The target is GX702_12770, a nucleoid-associated protein from the Terrabacteria group. Its binding site combines a glycine-rich loop, the adjoining strands and helical surfaces where hydrophobic and acidic side chains lie close together. The binder is a 124-residue nanobody, which meets this site through its CDR loops. All structures and binding effects described here are computed predictions, not measurements.

Target sequence: MGSKGKRRFKAPKGPGGNMMRQLEELQNQMAQAQSSLEEETVTVSVGGGAITVVMSGTQELKSIKIQPEVVDPEDVEMLQDLIVAAIKEAQNKSQELAASKLGPLAGGIDIPGLF

Starting binder sequence: QVQLQQSGGGLVQAGGSLRLSCAASGRSLRRYEVGWFRQAPGKEREFVGGILFRVGFTTYADSVRGRFTISRDDAKATVYLQMNSLKPEDTAVYYCATVLVAQAGDAGKGFNIWGQGTQVTVSS

Co-folded model of the target and the binder:
């Protein structure tokens, strides 16, 4: 019984091909989701509309609108509290938006850079 | 801690008016938003309107805008809900509630201290 050859079966096997295609498609979907988050926004109002904040899905603050009626030079602390409350809520909603877009694609694993 | 005591309410014919009161004790309302809510039998509680007590800034749900007015009396630490042009659909238990401005959220959210409720019944 002679030697027939050394490397008759060194080629990668079929399961890796299907997995690589699925992985490439997932990467494309994640890149598209990440790009859309830069353009998507959440809008938060606190104090019944006294402060309105718009923030991107990537946590970029886009605008803040302040009703003149809540600006009191004799009580700057209340305005500061309203602004902080609005920004905190917008950050939470932005994180939820990012998680809803990226979580299913990543199997629920948080994506670095969403902080 | 803020404690809320409600008064007013009762039975009124359609087209009539009522004024509800919500008096705070324990603390000033100057750092609070005060909200009015209502709950009809078998329905979810809904936001009616609110006021930033310090500055008097108000907001209203669309279903009551133009008919209901929220006001306050700083000296009495009291918020009022004036209800005009009442309809049978306005029949509900009405609640006042508060939240610290620093903890405020979206309209109708985050309220954590509640009055006891008062019944308003509007007959045809």
């Amino acid at each position: 019984m002679g030697s027939k050859g050394k490397r008759r079966f060194k080629a990668p096997k079929g399961p890796g091909g299907n997995m690589m295609r699925q992985l490439e498609e997932l990467q494309n979907q994640m890149a598209q989701a990440q790009s859309s988050l830069e353009e998507e926004t959440v809008t938060v109002s606190v104090g019944g509309g006294a402060i309105t904040v718009v923030m991107s899905g990537t946590q970029e603050l886009k605008s803040i609108k302040i009703q003149p009626e809540v600006v009191d030079p004799e009580d700057v602390e209340m305005l500061q509290d309203l602004i902080v409350a609005a920004i905190k809520e917008a950050q939470n909603k932005s994180q939820e938006l990012a998680a809803s877009k990226l979580g299913p694609l990543a199997g629920g694993i948080d994506i670095p850079g969403l902080f | 801690q803020v404690q809320l005591q409600q008064s007013g309410g009762g039975l009124v014919q359609a087209g009539g008016s009522l004024r509800l009161s919500c008096a705070a004790s324990g603390r000033s309302l100057r750092r609070y938003e005060v909200g009015w809510f209502r709950q009809a039998p078998g329905k979810e509680r809904e936001f009616v309107g609110g006021i930033l007590f310090r500055v008097g800034f108000t907001t209203y749900a669309d279903s009551v805008r133009g008919r209901f007015t929220i006001s306050r009396d700083d000296a009495k630490a009291t918020v009022y809900l004036q209800m005009n042009s009442l309809k049978p659909e306005d029949t509900a238990v009405y609640y006042c509630a508060t939240v610290l401005v620093a903890q405020a959220g979206d309209a109708g959210k985050g309220f954590n201290i509640w009055g006891q409720g008062t019944q308003v019944t509007v007959s045809s």

Each variant is made from the best design so far, called the parent, and compared with it. Changes are always in the binder.

## Variant 1: R31Y and F57K

In the starting binder, Arg31 of CDR1 forms salt bridges with target Asp75 and Glu77. Phe57 of CDR2 lies against target Gly49, Ala50, Gln67, Glu69 and Val70. The predicted effect of R31Y with F57K is strongly unfavorable. No reliable binding pose emerges, perhaps because charge pairing and a broad packing surface are removed together.

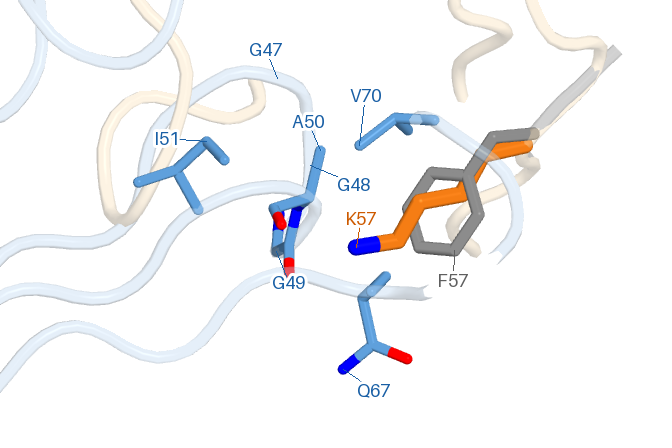
F57K on the parent's pose, with the old side chain gray, the new one orange, and target residues including Ala50, Gln67 and Val70 blue. The close-ups each come from a single predicted structure, whose polar contacts are dashed; only those that persist from model to model count as bonds in the text.

## Variant 2: R31W and L52S

R31W replaces the same arginine, while L52S replaces a CDR2 leucine resting on target Gly47 and Leu82. This variant is modelled as a much weaker binder than the parent and cannot be placed with confidence. Serine may leave a hydrophobic patch uncovered, though the bulky tryptophan could also be responsible.

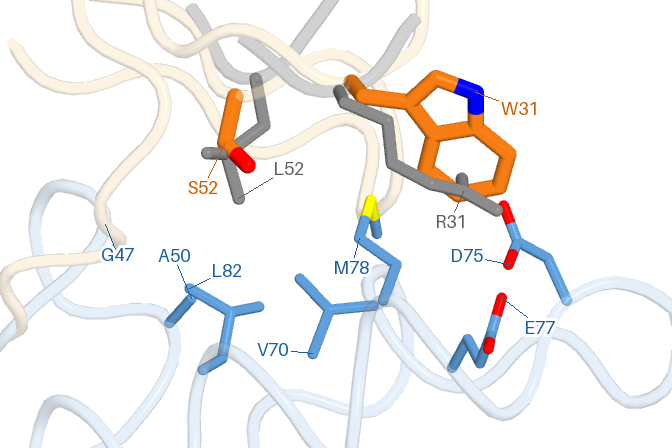
R31W and L52S on the parent's pose, near target Gly47, Asp75, Glu77 and Leu82.

## Variant 3: R30M, E33N and A102K

In CDR1, Arg30 grazes target Met78 and Glu33 contacts target Gly47; in CDR3, Ala102 sits against target Asp81. Versus the parent, the variant is probably the weaker binder by far. Its position is uncertain, so no contacts are available to explain the decline.

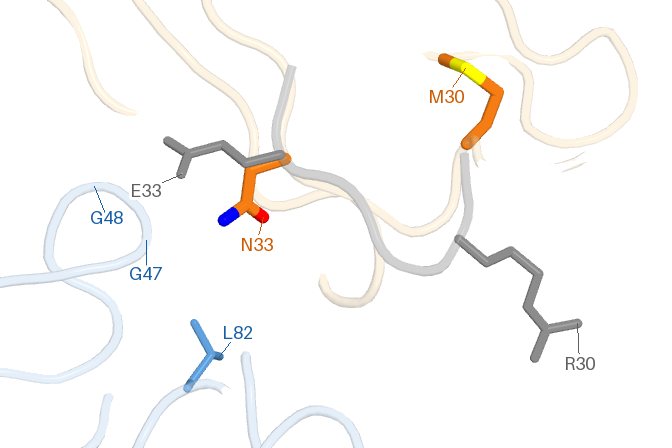
E33N and R30M on the parent's pose, with target Gly47, Gly48 and Leu82.

## Variant 4: L52F, F57P and V101S

Binder Leu52 and Phe57 lie against the target's glycine loop, and Val101 of CDR3 touches target Met78, Asp81 and Leu82. Should these changes be made, recognition is expected to deteriorate sharply. No dependable pose results. Proline may distort CDR2, while serine offers the target's helix less nonpolar surface.

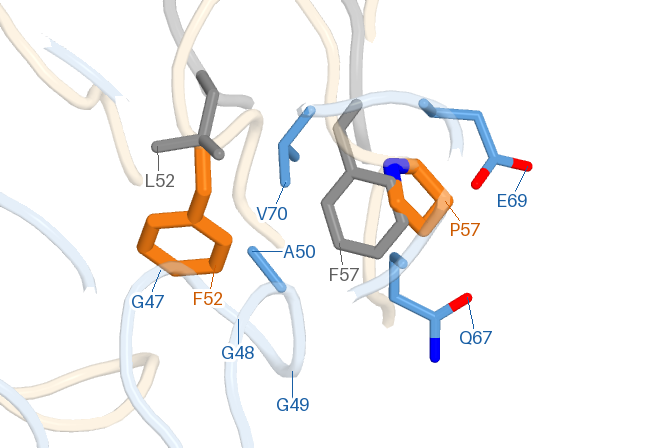
F57P and L52F on the parent's pose, beside target Gly47 to Ala50 and Val70.

## Variant 5: V55I, F57S and V101I

Val55 of CDR2, which contacts target Val70 and Met78, changes along with Phe57 on the glycine loop and Val101 on the helix. Computed affinity turns out lower.

Binder Ile55 meets target Glu69 and Val70, Ile101 keeps the valine's partners, and Ser57 hydrogen-bonds to the backbone of target Gly48. Binder Glu33 and Asp106 also gain bonds to the target backbone, but these apparently cannot repay the lost aromatic packing.

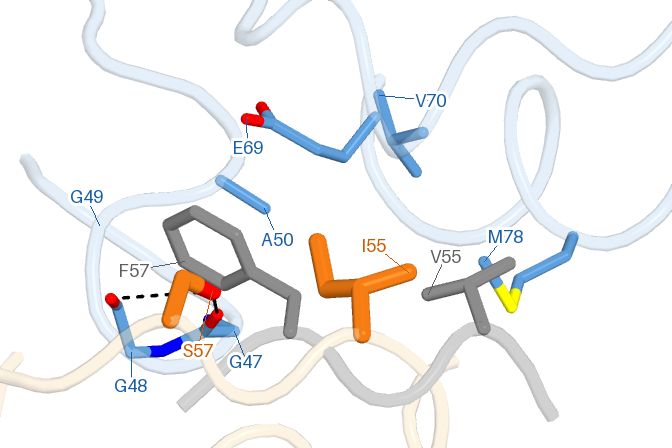
F57S and V55I beside target Gly48, Glu69, Val70 and Met78.

## Variant 6: R31Q, V55A and F57H

These changes replace the binder's salt-bridging Arg31 and the Val55 and Phe57 that share target Val70. The computed verdict is detrimental.

Binder Gln31 finds no lasting partner, Ala55 retains only target Met78, and His57 hydrogen-bonds to the backbone of target Gly48. Binder Arg54 also loses its salt bridge to target Asp72, suggesting a general loosening of the interface.

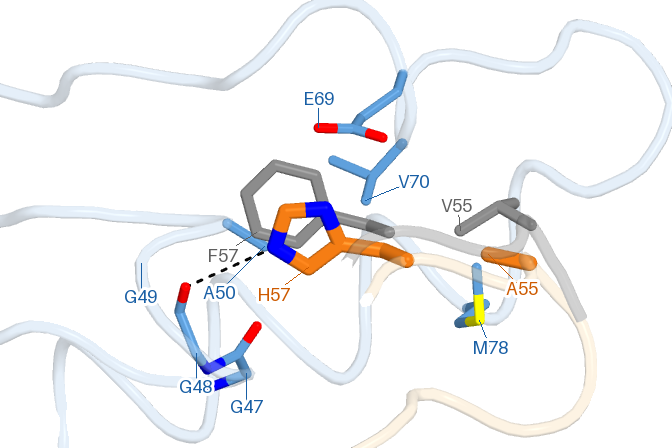
F57H and V55A beside target Gly48, Val70 and Met78.

## Variant 7: L52Y, A102N and D106M

Binder Leu52 and Ala102 touch target Leu82 and Asp81, respectively. Asp106 of CDR3 pairs with target Lys93 but lies near the like-charged Glu89. When the changes are evaluated together, the prediction is highly unfavorable, with no settled pose. Tyrosine may be too large for position 52, although its effect is not isolated.

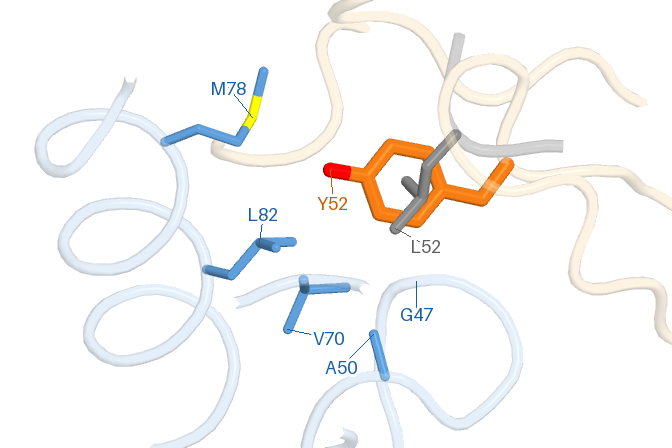
L52Y among target Gly47, Ala50, Val70, Met78 and Leu82.

## Variant 8: R30E, T59N and D106L

Binder Arg30 lightly touches target Met78, Thr59 of CDR2 rests on target Gly48, and Asp106 pairs with target Lys93. The variant is predicted to be a weaker binder than the parent.

Binder Glu30 and Asn59 keep the old contacts, but Leu106 only brushes target Glu89. The salt bridge to target Lys93 disappears, as does that between binder Arg31 and target Glu77, so reduced charge pairing is a plausible cause.

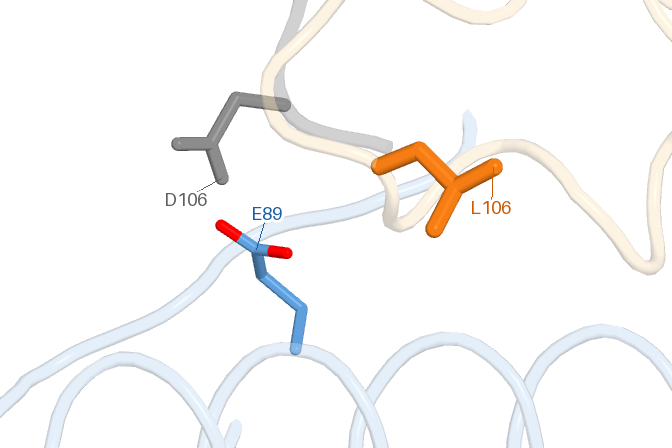
D106L near target Glu89, with the parent laid onto the variant's pose.

## Variant 9: E33L, F57L and G105E

Binder Glu33 and Phe57 contact the glycine loop, while Gly105 of CDR3 skims target Ser45, Val46 and Gly47. Versus the parent, this variant is predicted to be about an equally good binder, and the starting design is retained.

Binder Leu33 still touches target Gly47, and Leu57 keeps target Ala50 and Gln67. Binder Glu105 lies against target Glu89 despite their like charges. Leucine may preserve enough packing at position 57 for gains and losses elsewhere to balance.

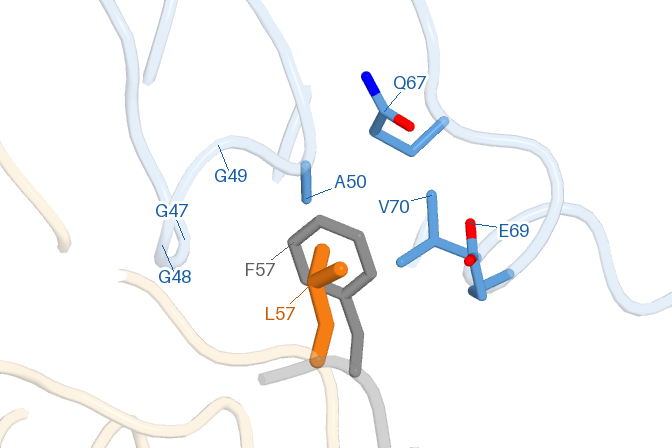
F57L beside target Ala50, Gln67, Glu69 and Val70.

## Variant 10: R31H, A104L and G105K

Binder Arg31 pairs with target Asp75 and Glu77. In CDR3, Ala104 scarcely reaches target Val46, Gly47 and Ala85, and Gly105 is similarly peripheral. Should these changes be made, recognition is expected to improve. This variant becomes the parent.

Binder His31 hydrogen-bonds to target Asp75 and fits against Asp75, Glu77 and Met78. Binder Leu104 reaches target Val46, and Lys105 lies along target Glu89. Binder Asp106 loses both its salt bridge and its like-charge contact. Added packing and a positive charge beside an acid probably help, but no single change can be credited.

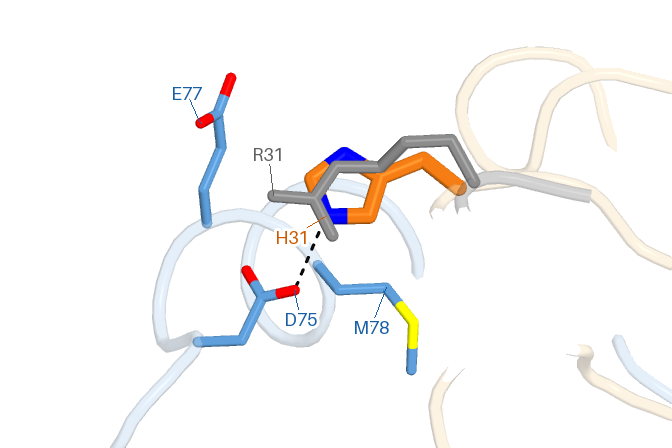
R31H with target Asp75, Glu77 and Met78.

## Variant 11: E33D, L52I and K105N

In the new parent, Glu33, Leu52 and Lys105 contact target Gly47, Leu82 and Glu89, respectively. Predicted affinity following these changes turns out far lower, and no trustworthy pose remains. E33D and L52I look conservative, but reach and branching may matter here, as may the lost lysine.

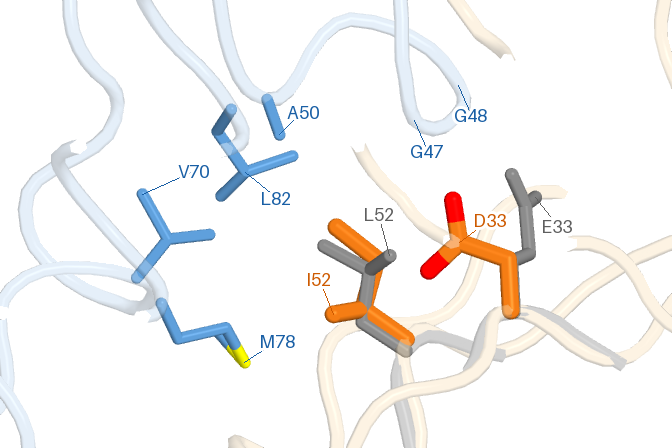
L52I and E33D on the parent's pose, near target Gly47, Met78 and Leu82.

## Variant 12: L52Y and D106E

Binder Leu52 rests on target Leu82. Binder Asp106 now touches target Val44 and Glu89 and hydrogen-bonds to the backbone of Ser45. The modelled verdict is severely detrimental, with no clear placement. The shared result with variant 7 casts suspicion on tyrosine, though the longer glutamate could also disturb CDR3.

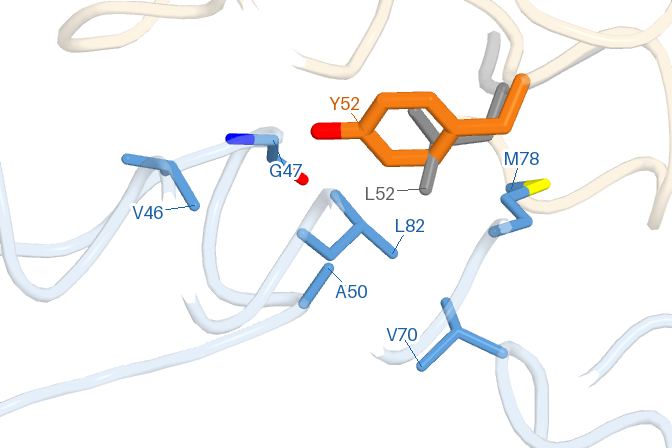
L52Y with target Val46, Gly47, Met78 and Leu82.

## Variant 13: H31M, V101K and K105L

Binder His31 bonds to target Asp75, Val101 sits on target Met78, Asp81 and Leu82, and Lys105 meets target Glu89. The computational call on replacing them is strongly unfavorable. The pose is unresolved; burying a lysine against hydrophobic residues is one possible cost.

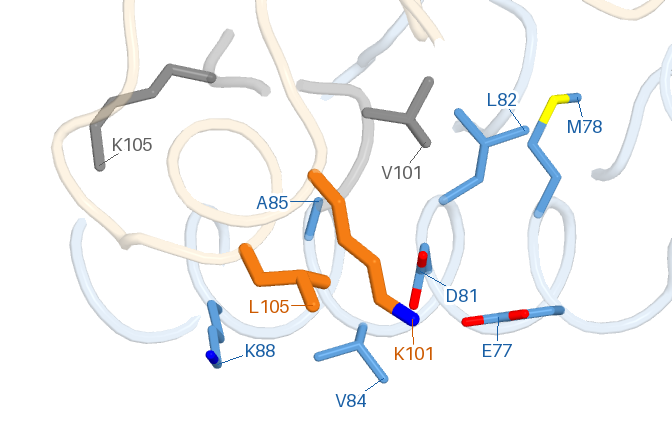
V101K and K105L on the parent's pose, near target Met78, Asp81, Leu82 and Ala85.

## Variant 14: T59D and A102R

Binder Thr59 contacts target Gly48, and Ala102 contacts target Asp81. The variant is predicted to be a stronger binder than the parent, and both changes are carried forward.

The new side chains keep the same partners, and binder Leu52 regains target Gly47. Arginine may complement the acidic helix, although no salt bridge appears. Lysine at this position fared poorly in variant 3, but with different accompanying changes, so the role of charge remains uncertain.

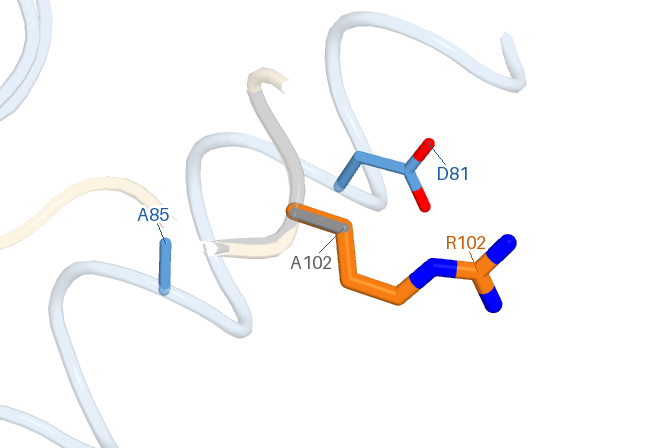
A102R beside target Asp81 and Ala85.

## Variant 15: L52T and K105L

Binder Leu52 now touches target Gly47, Met78 and Leu82, while Lys105 remains on target Glu89. Versus the parent, the variant is probably much the weaker binder. Modelling yields no convincing pose. Threonine may underfill the hydrophobic patch, and leucine gives up a complementary charge.

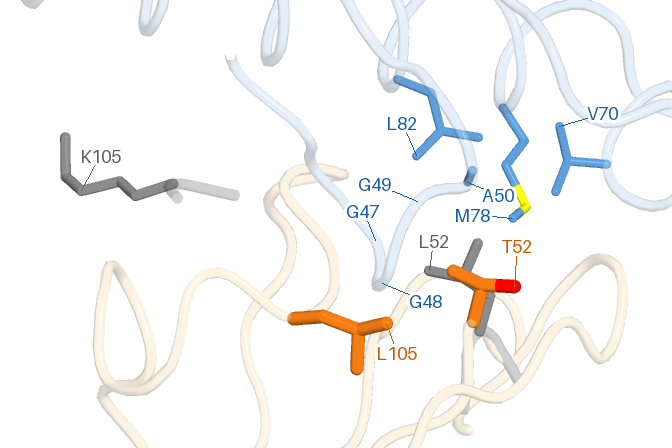
L52T and K105L on the parent's pose, with target Gly47, Met78 and Leu82.

## Variant 16: E33S, L52F and V101F

Binder Glu33 only brushes target Gly47 and Gly48, whereas Leu52 and Val101 both press on target Leu82. With these changes, recognition is expected to deteriorate greatly. The binder has no well-defined position, possibly because the new rings crowd the center of the interface.

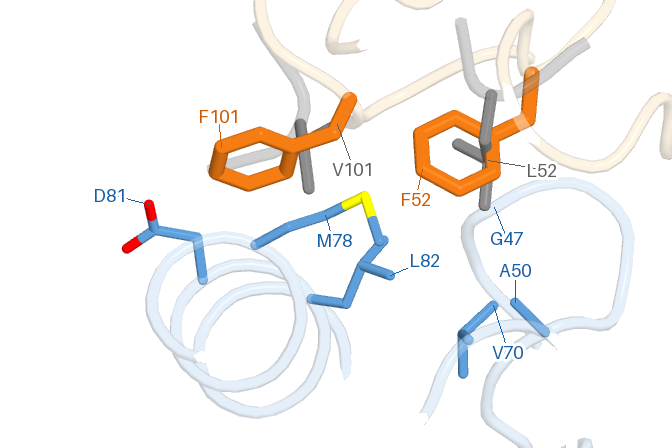
L52F and V101F among target Gly47, Met78, Asp81 and Leu82.

## Variant 17: R30K, V101I and K105Y

In this parent, Arg30 forms a salt bridge with target Asp75, Val101 contacts target Asp81 and Leu82, and Lys105 contacts target Glu89. Modelled affinity turns out lower.

Binder Lys30 hardly reaches target Asp75, Ile101 adds target Met78, and Tyr105 moves to target Val84, Ala85 and Lys88. Binder Leu104 loses target Val46, and Asp106 loses its backbone hydrogen bond to target Glu89. The new packing seems not to offset these losses.

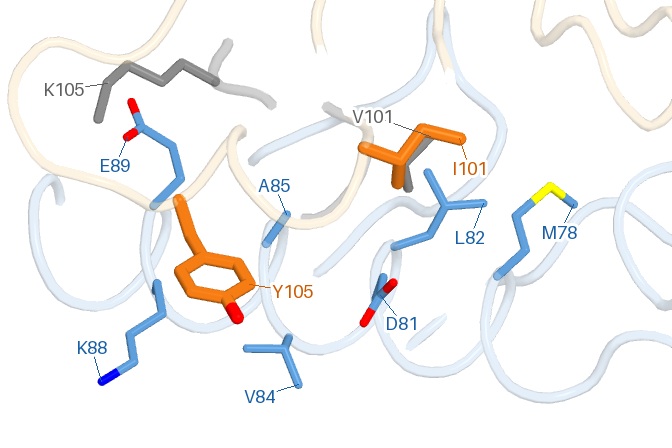
V101I and K105Y near target Met78, Leu82, Ala85 and Lys88.

## Variant 18: L52D and F57W

Binder Leu52 covers target Gly47, Met78 and Leu82, and Phe57 spans the surface from target Gly49 to Val70. The predicted verdict is heavily detrimental, and no reliable pose is found. Aspartate probably suits neither the hydrophobic patch nor its acidic surroundings, and tryptophan may add crowding.

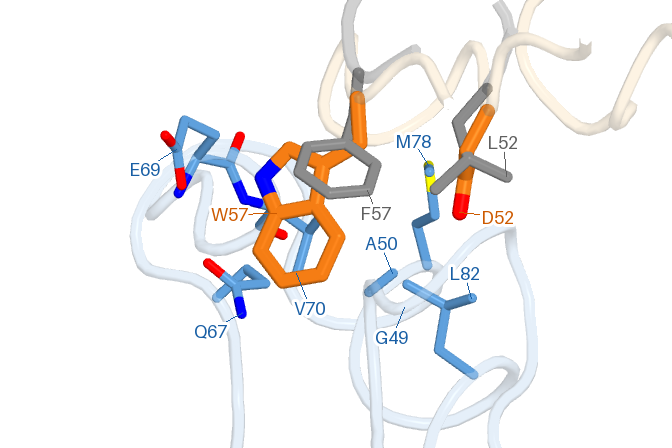
F57W and L52D on the parent's pose, near target Ala50, Val70, Met78 and Leu82.

## The resulting design

The best design is variant 14, which carries R31H, T59D, A102R, A104L and G105K. It is predicted to bind far better than the starting nanobody, and its interface is modelled with moderate confidence.

Final binder sequence: QVQLQQSGGGLVQAGGSLRLSCAASGRSLRHYEVGWFRQAPGKEREFVGGILFRVGFTDYADSVRGRFTISRDDAKATVYLQMNSLKPEDTAVYYCATVLVRQLKDAGKGFNIWGQGTQVTVSS

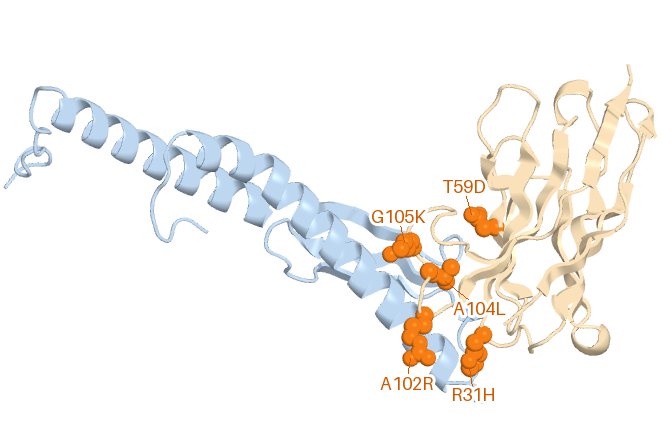
The final complex, with the target pale blue, the binder pale orange, and side chains that differ from the start as orange spheres.

The predictions favor a closely fitted hydrophobic center, with binder Leu52, Val55, Phe57 and Val101 covering the target's glycine loop, Val70, Met78 and Leu82. Leucine is the safest choice at position 52, since every variant replacing it loses a reliable pose, although none changes it alone. Valine is favored at 55 and 101, and phenylalanine at 57, where leucine appears tolerable.

Around this center, the predictions favor hydrogen-bond donors and positive charges facing the target's acids: binder Arg30 and His31 at Asp75, Arg54 at Asp72 and Asp75, Arg102 at Asp81, and Lys105 at Glu89. Binder Leu104 adds packing on target Val46, Asp59 is accommodated beside target Gly48, and Asp106 seems worth keeping despite its nearness to target Glu89. The predictions disfavor aromatic, polar or charged residues at 52 and 101, polar replacements at 57, and large aromatic rings at 31.